Student: Proline stands out at this site, with four in a row in one loop. The target is a thioesterase superfamily protein from Burkholderiales, and the binder is a nanobody, numbered sequentially along its chain.

Target: MHEFSGGWFWRMHRGELPPPPVSLLLKQRIVRIDLERGELDADFEADASFANPAGHVQGGMLAAMLDALTASVVDATLQAGERVASLSLNVSFLKAAQVGPIQGRAHLVRKGRTVAHAGAELVQGDIAVASATAVCMVVPQAGR

Starting nanobody: EVQLVESGGGLVQAGGSLRLSCVASGITIANDPMAWYRQPPGNERDWVATILGDNTAYADSVKGRFTVSRDNAKNTLYLQMNSLEPEDTATYYCWDYVREIWGQGTLVTVSS

Computed backbone of the complex, before any changes:
């Protein structure tokens, strides 16, 4: 028997729960999960409406992708009745990102009982465009 | 007065098609994320589909058979249901994420 009935991540991944609407905006698609290594990869697409005045993807939109990545890799490790809450996200903008496809990679740095640390980076055409570190809290799911 | 009103449900044979409508009044839904849910008899509501602008997502059980769309001029959300199966029998509800309101539901019964 496989124990893939964890937190919200797996239920969303199995198509049992809706993705957050922000995932639709970012066109987020999970492409690889390796929990033994604590890794998760996702694709995104930056729409033309994400452009700043210079025509490059606005940094806040890259930060949203990085937040989704770090939260997702933590959420993939959670049990039913748990959810992830981001406490901090530190972003470095490395190169200008273009409108269009963006690849993301996330990894766990450390997972404790109540606090997790994760990192992520965004890549376009083999060039890292942004990276982040995150601290997340494991909290009970909001009940009714 | 703000409300969502579903229509288009009914009895259909397995393999058939139906199109559901959800008409909004008292609000404009054009920029809101919207969803369809369904409640099979005696069960909890299950997510079916979500739409935000031109972006859509579907539950695995309906992928390839159901299509969510909207007509902003008519302030209406649609669910096209093809290749219906008995397991699709449920009351179907529309949901507005921003307003957090449900419609009254429309019953779909799929017979063998």
């Amino acid at each position: 028997m496989h124990e893939f009935s964890g937190g919200w991540f797996w239920r969303m991944h199995r198509g049992e729960l809706p993705p957050p609407p922000v995932s639709l905006l970012l066109k987020q698609r999970i492409v690889r999960i390796d929990l033994e290594r604590g890794e998760l990869d996702a694709d995104f697409e930056a729409d033309a409406s994400f452009a700043n005045p210079a025509g490059h993807v606005q940094g806040g939109m890259l930060a949203a992708m990085l937040d989704a990545l770090t939260a997702s890799v933590v959420d993939a490790t959670l049990q039913a009745g748990e959810r992830v809450a981001s406490l901090s996200l530190n972003v470095s903008f490395l190169k200008a990102a273009q409108v269009g496809p963006i690849q993301g990679r996330a990894h766990l740095v450390r997972k404790g009982r109540t606090v997790a640390h994760a990192g992520a980076e965004l890549v376009q055409g083999d060039i890292a465009v942004a990276s982040a570190t995150a601290v997340c809290m494991v909290v009970p799911q909001a009940g009714r | 007065e703000v409300q969502l009103v579903e229509s288009g449900g009914g009895l259909v044979q397995a393999g058939g098609s139906l199109r559901l409508s959800c008409v909004a009044s008292g609000i404009t839904i054009a920029n809101d994320p919207m969803a369809w849910y369904r409640q099979p008899p005696g069960n909890e509501r299950d997510w079916v589909a979500t739409i935000l602008g031109d972006n859509t997502a579907y539950a695995d059980s309906v992928k390839g058979r159901f299509t969510v769309s909207r007509d902003n001029a008519k302030n209406t959300l649609y669910l096209q249901m093809n290749s219906l199966e008995p397991e699709d029998t449920a009351t179907y509800y529309c949901w507005d994420y921003v307003r957090e309101i449900w419609g009254q539901g429309t019953l779909v019964t799929v017979s063998s």

Tutor: That run is Pro18 to Pro21, and it leads into a helix carrying Leu24. Every structure and outcome here is computed rather than measured, with effects on binding inferred from how the predicted interfaces are rated. The starting nanobody has no reliable placement on the target. Each trial is compared with the baseline, the best design so far.

Student: What does P33Y, in the binder's CDR1, do?

Tutor: It outperforms the start in silico and becomes the baseline. Tyr33 rests against the target's Pro21 and Leu24 and forms a hydrogen bond with the backbone of Pro19. Aromatic rings pack well on proline, and since proline has no backbone NH, its carbonyl calls for a donor such as tyrosine's hydroxyl.

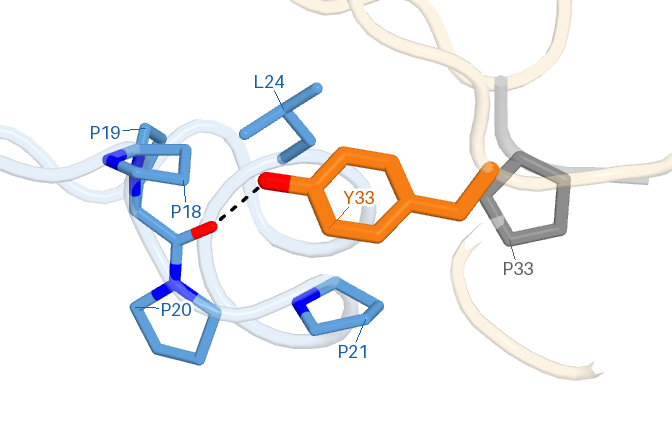
P33Y, with the old side chain gray, the new one orange, and target residues Pro18 to Pro21 and Leu24 blue. These views use one predicted model apiece and draw its polar contacts as dashes; the discussion ignores those that don't recur across predictions.

Student: And T56M, in CDR2?

Tutor: It performs about the same in silico, so Thr56 stays. Threonine has no lasting contact with the target, and methionine only grazes its Leu24, apparently too little to matter.

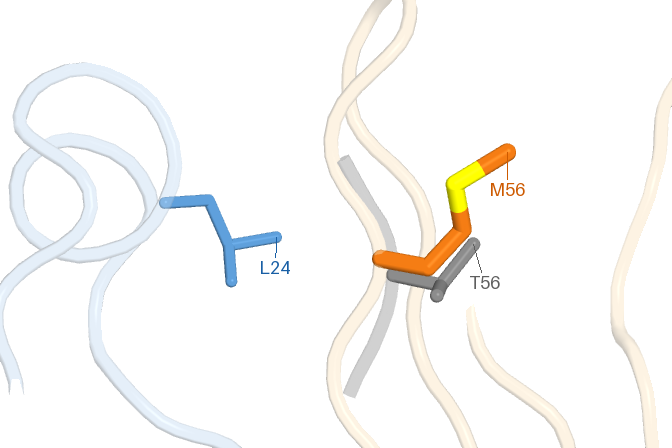
T56M, with the target's Leu24.

Student: What happens with Y33D?

Tutor: That is expected to be a much weaker binder, and the model can no longer place it reliably. Aspartate is short and charged, with neither a ring to cover the target's Pro21 and Leu24 nor a donor for the Pro19 backbone.

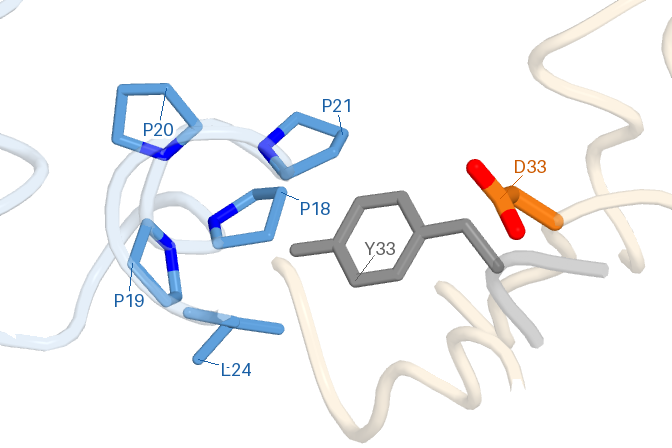
Y33D, with target residues Pro18 to Pro21 and Leu24.

Student: How about a hydrophobic residue there, Y33L?

Tutor: It underperforms badly in silico, leaving the pose uncertain. Leucine suits a nonpolar surface in principle, but it lacks tyrosine's flat face and hydrogen bond, so hydrophobicity alone seems insufficient.

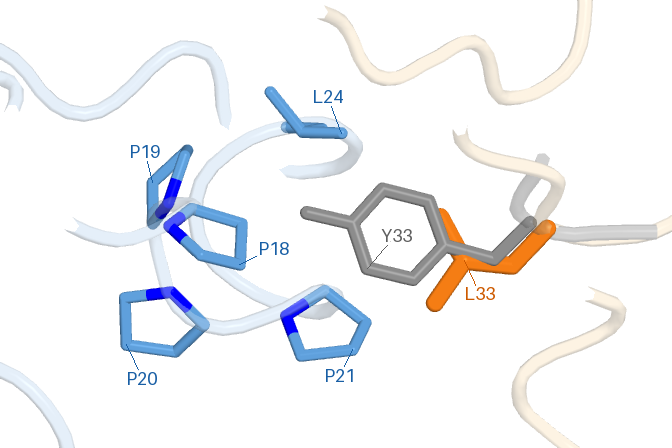
Y33L, with target residues Pro18 to Pro21 and Leu24.

Student: And Y33E?

Tutor: Expect a weaker binder, again without a dependable pose. Glutamate reaches farther than aspartate, but its carboxylate cannot donate to a carbonyl either. The contacts don't explain why its loss is milder.

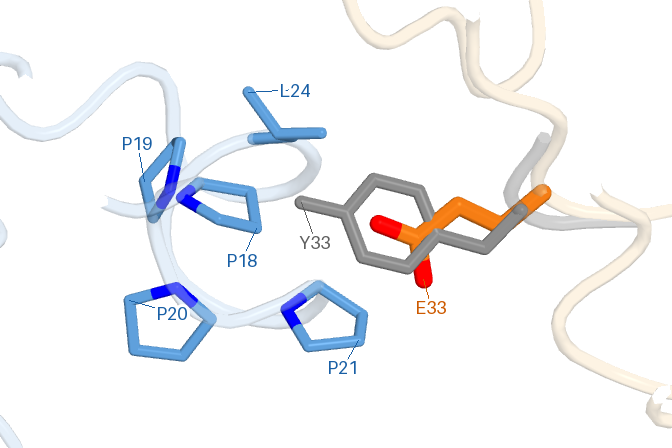
Y33E, with target residues Pro18 to Pro21 and Leu24.

Student: What does Y33M give?

Tutor: A design expected to be a far weaker binder, with no settled position on the target. Methionine is long and nonpolar, but its flexible chain probably cannot replace a rigid ring with a donor at its tip.

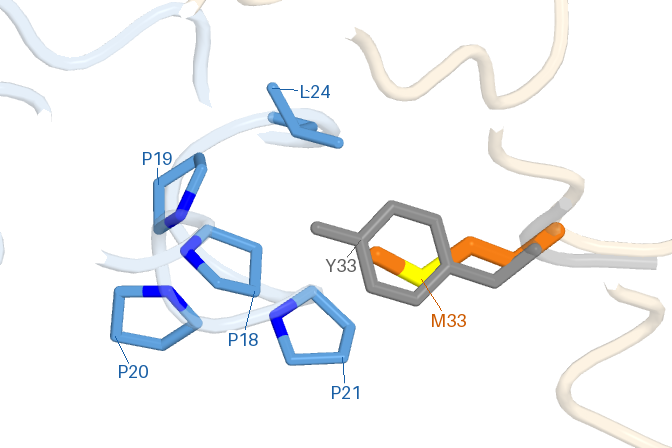
Y33M, with target residues Pro18 to Pro21 and Leu24.

Student: What about Y97H, in CDR3?

Tutor: In silico it underperforms by a wide margin. The binder's Tyr97 lies against the target's Pro21, whereas with histidine the placement becomes unreliable. The smaller, more polar ring presumably covers that proline less well.

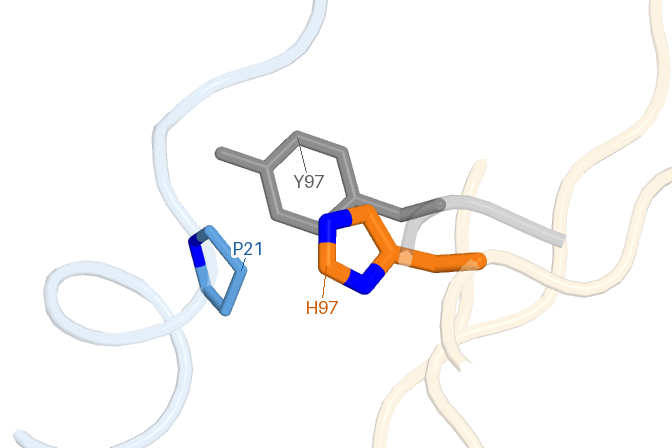
Y97H, with the target's Pro21.

Student: How does Y33F compare with the baseline?

Tutor: It is expected to be a much weaker binder, and its pose is in doubt. Phenylalanine keeps the ring and drops only the hydroxyl, which suggests that the hydrogen bond to the target's Pro19 is central to what tyrosine does. Tyr33 stays.

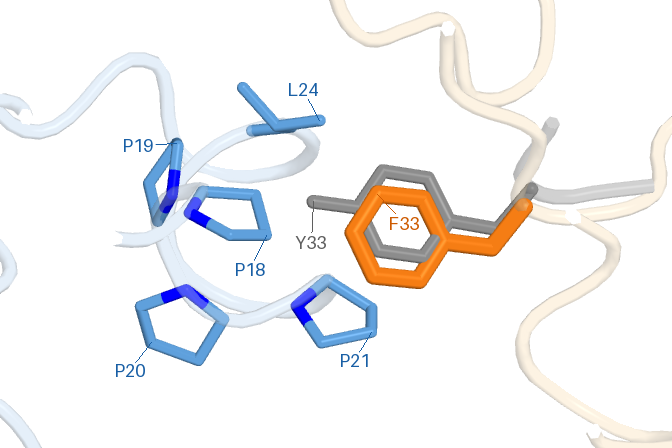
Y33F, with target residues Pro18 to Pro21 and Leu24.

Student: And T50Y, in CDR2?

Tutor: It underperforms heavily in silico. The binder's Thr50 only brushes the target's Pro18 and Leu24, and tyrosine there leaves no trustworthy pose. The gap may be too small for a ring.

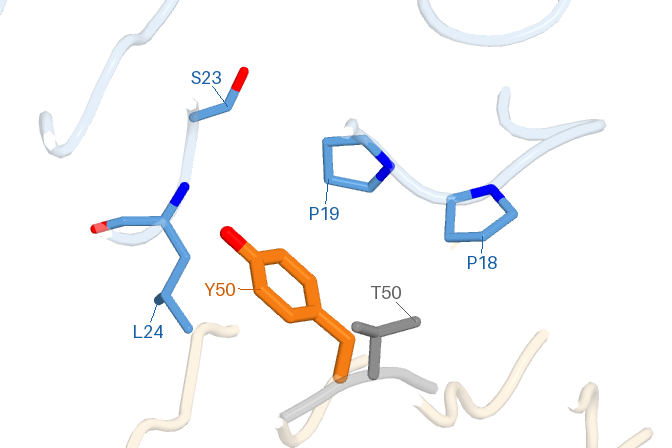
T50Y, with the target's Pro18, Pro19, Ser23 and Leu24.

Student: What about L52S, in the same loop?

Tutor: A far weaker binder is expected. The binder's Leu52 sits against the target's Pro21 and Leu24, the same patch Tyr33 touches. Small, polar serine probably gives up that nonpolar contact, and the model finds no convincing arrangement.

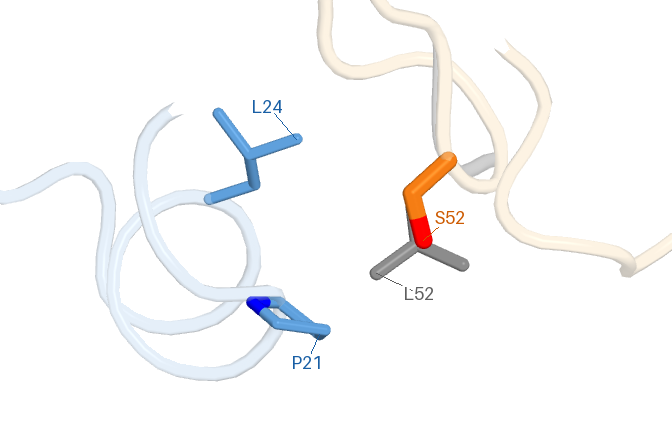
L52S, with the target's Pro21 and Leu24.

Student: How does T50L fare?

Tutor: It underperforms in silico. Threonine's light touch on the target's Pro18 and Leu24 gives way to an uncertain pose. Leucine is nonpolar like those neighbours, but it is longer and branches farther out, so it may crowd them.

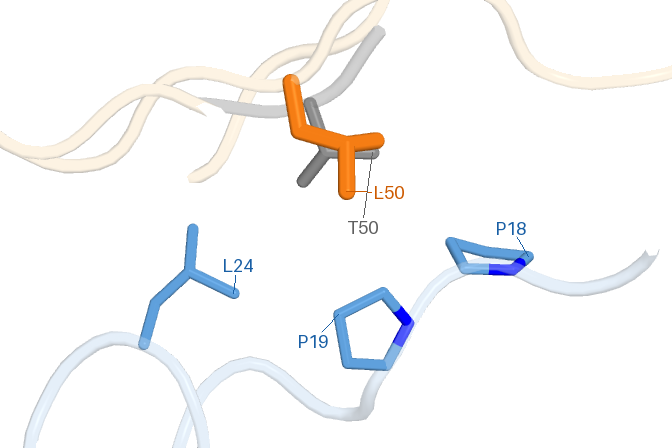
T50L, with the target's Pro18, Pro19 and Leu24.

Student: And T50K?

Tutor: This one is expected to be a much weaker binder, and it cannot be placed with confidence. Lysine would bring a long chain and a charge among the target's prolines and Leu24, which offer it no acidic partner.

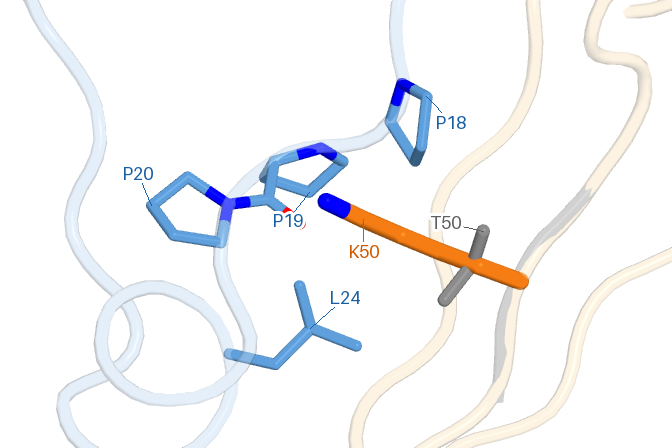
T50K laid onto the earlier design's pose, with target residues Pro18 to Pro20 and Leu24.

Student: What comes of L52I?

Tutor: It underperforms sharply in silico, with no reliable pose, so Leu52 remains. Isoleucine matches leucine in size and is just as nonpolar, but it branches closer to the backbone. The fit against the target's Pro21 and Leu24 therefore seems to depend on shape.

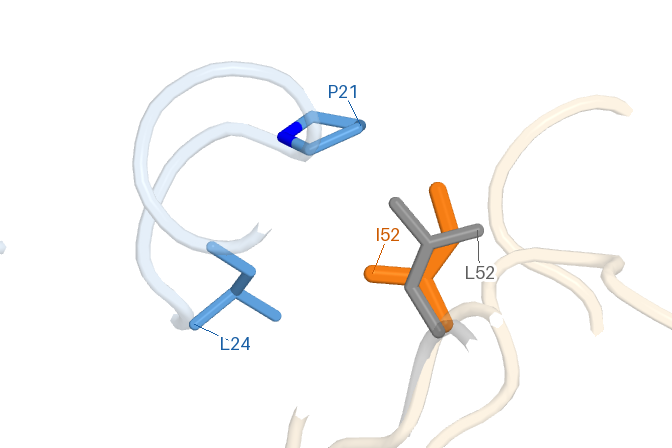
L52I, with the target's Pro21 and Leu24.

Student: What does E100R do, in CDR3?

Tutor: It is expected to be a stronger binder, and it joins P33Y in the baseline. The substitution turns a negative charge positive, but neither side chain holds a consistent contact with the target, so the contacts don't account for the gain.

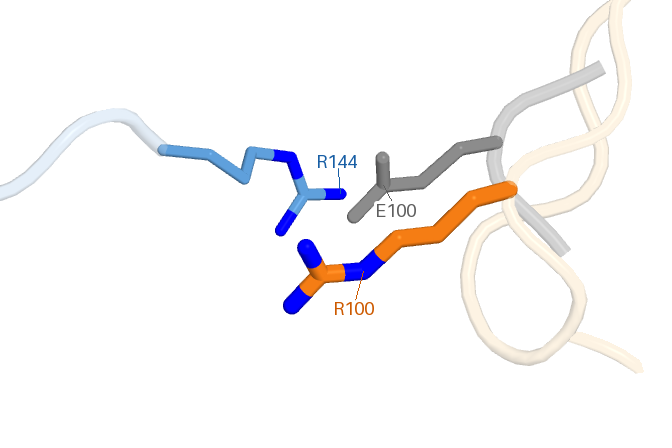
E100R, with the target's Arg144.

Student: And T50V?

Tutor: It outperforms the baseline in silico by a large margin and is kept. Where threonine only skimmed the target's Pro18 and Leu24, valine nestles against both and against Pro19. The binder's framework residue Trp47 also gains a hydrogen bond to the backbone of the target's Gly15. Valine is nearly threonine's shape, with a methyl in place of the hydroxyl. Given the results for tyrosine, leucine and lysine, the likely explanation is a tight nonpolar space that suits a compact side chain.

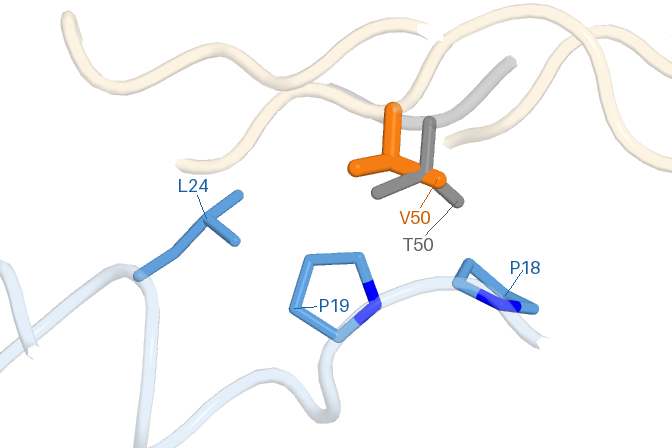
T50V, with the target's Pro18, Pro19 and Leu24.

Student: Which design is best overall?

Tutor: The one carrying P33Y/T50V/E100R. It is expected to be a far stronger binder than the start, though confidence in its predicted interface is only moderate.

Final nanobody: EVQLVESGGGLVQAGGSLRLSCVASGITIANDYMAWYRQPPGNERDWVAVILGDNTAYADSVKGRFTVSRDNAKNTLYLQMNSLEPEDTATYYCWDYVRRIWGQGTLVTVSS

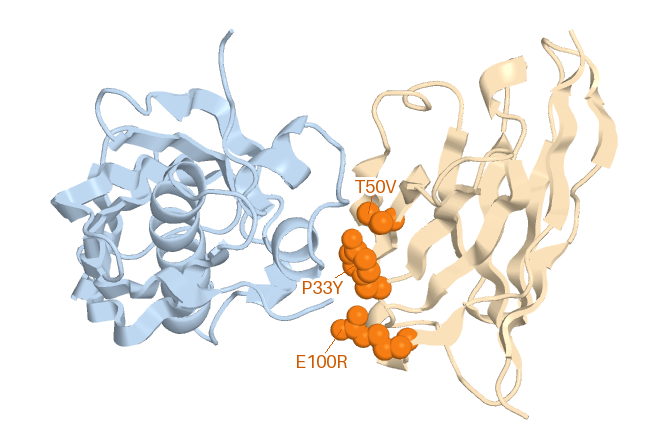
The whole final complex, with the target pale blue, the binder pale orange, and side chains that differ from the start as orange spheres.

Student: So what does this target want from a binder?

Tutor: The predictions favor closely fitted aromatic and nonpolar side chains over its prolines and Leu24, with hydrogen bonds directed at its backbone. They favor tyrosine at binder position 33, bonding to Pro19 and covering Pro20, Pro21 and Leu24. Compact valine suits position 50, leucine suits 52, and tyrosine at 97 adds cover for Pro21. Arginine is preferred to glutamate at 100, for unclear reasons.

Other binder residues complete the modelled interface, though no trial varies them. Trp47 bonds to the target's Gly15 and lies along Leu17, Pro18 and Pro19. Asn55 bonds to the Leu24 backbone and touches Lys27, while Ala57 meets Pro19.

The predictions argue against charge at 33 or 50, anything much larger than valine at 50, and smaller, more polar residues at 52 or 97. They also disfavor two substitutions that look conservative: phenylalanine for Tyr33 and isoleucine for Leu52.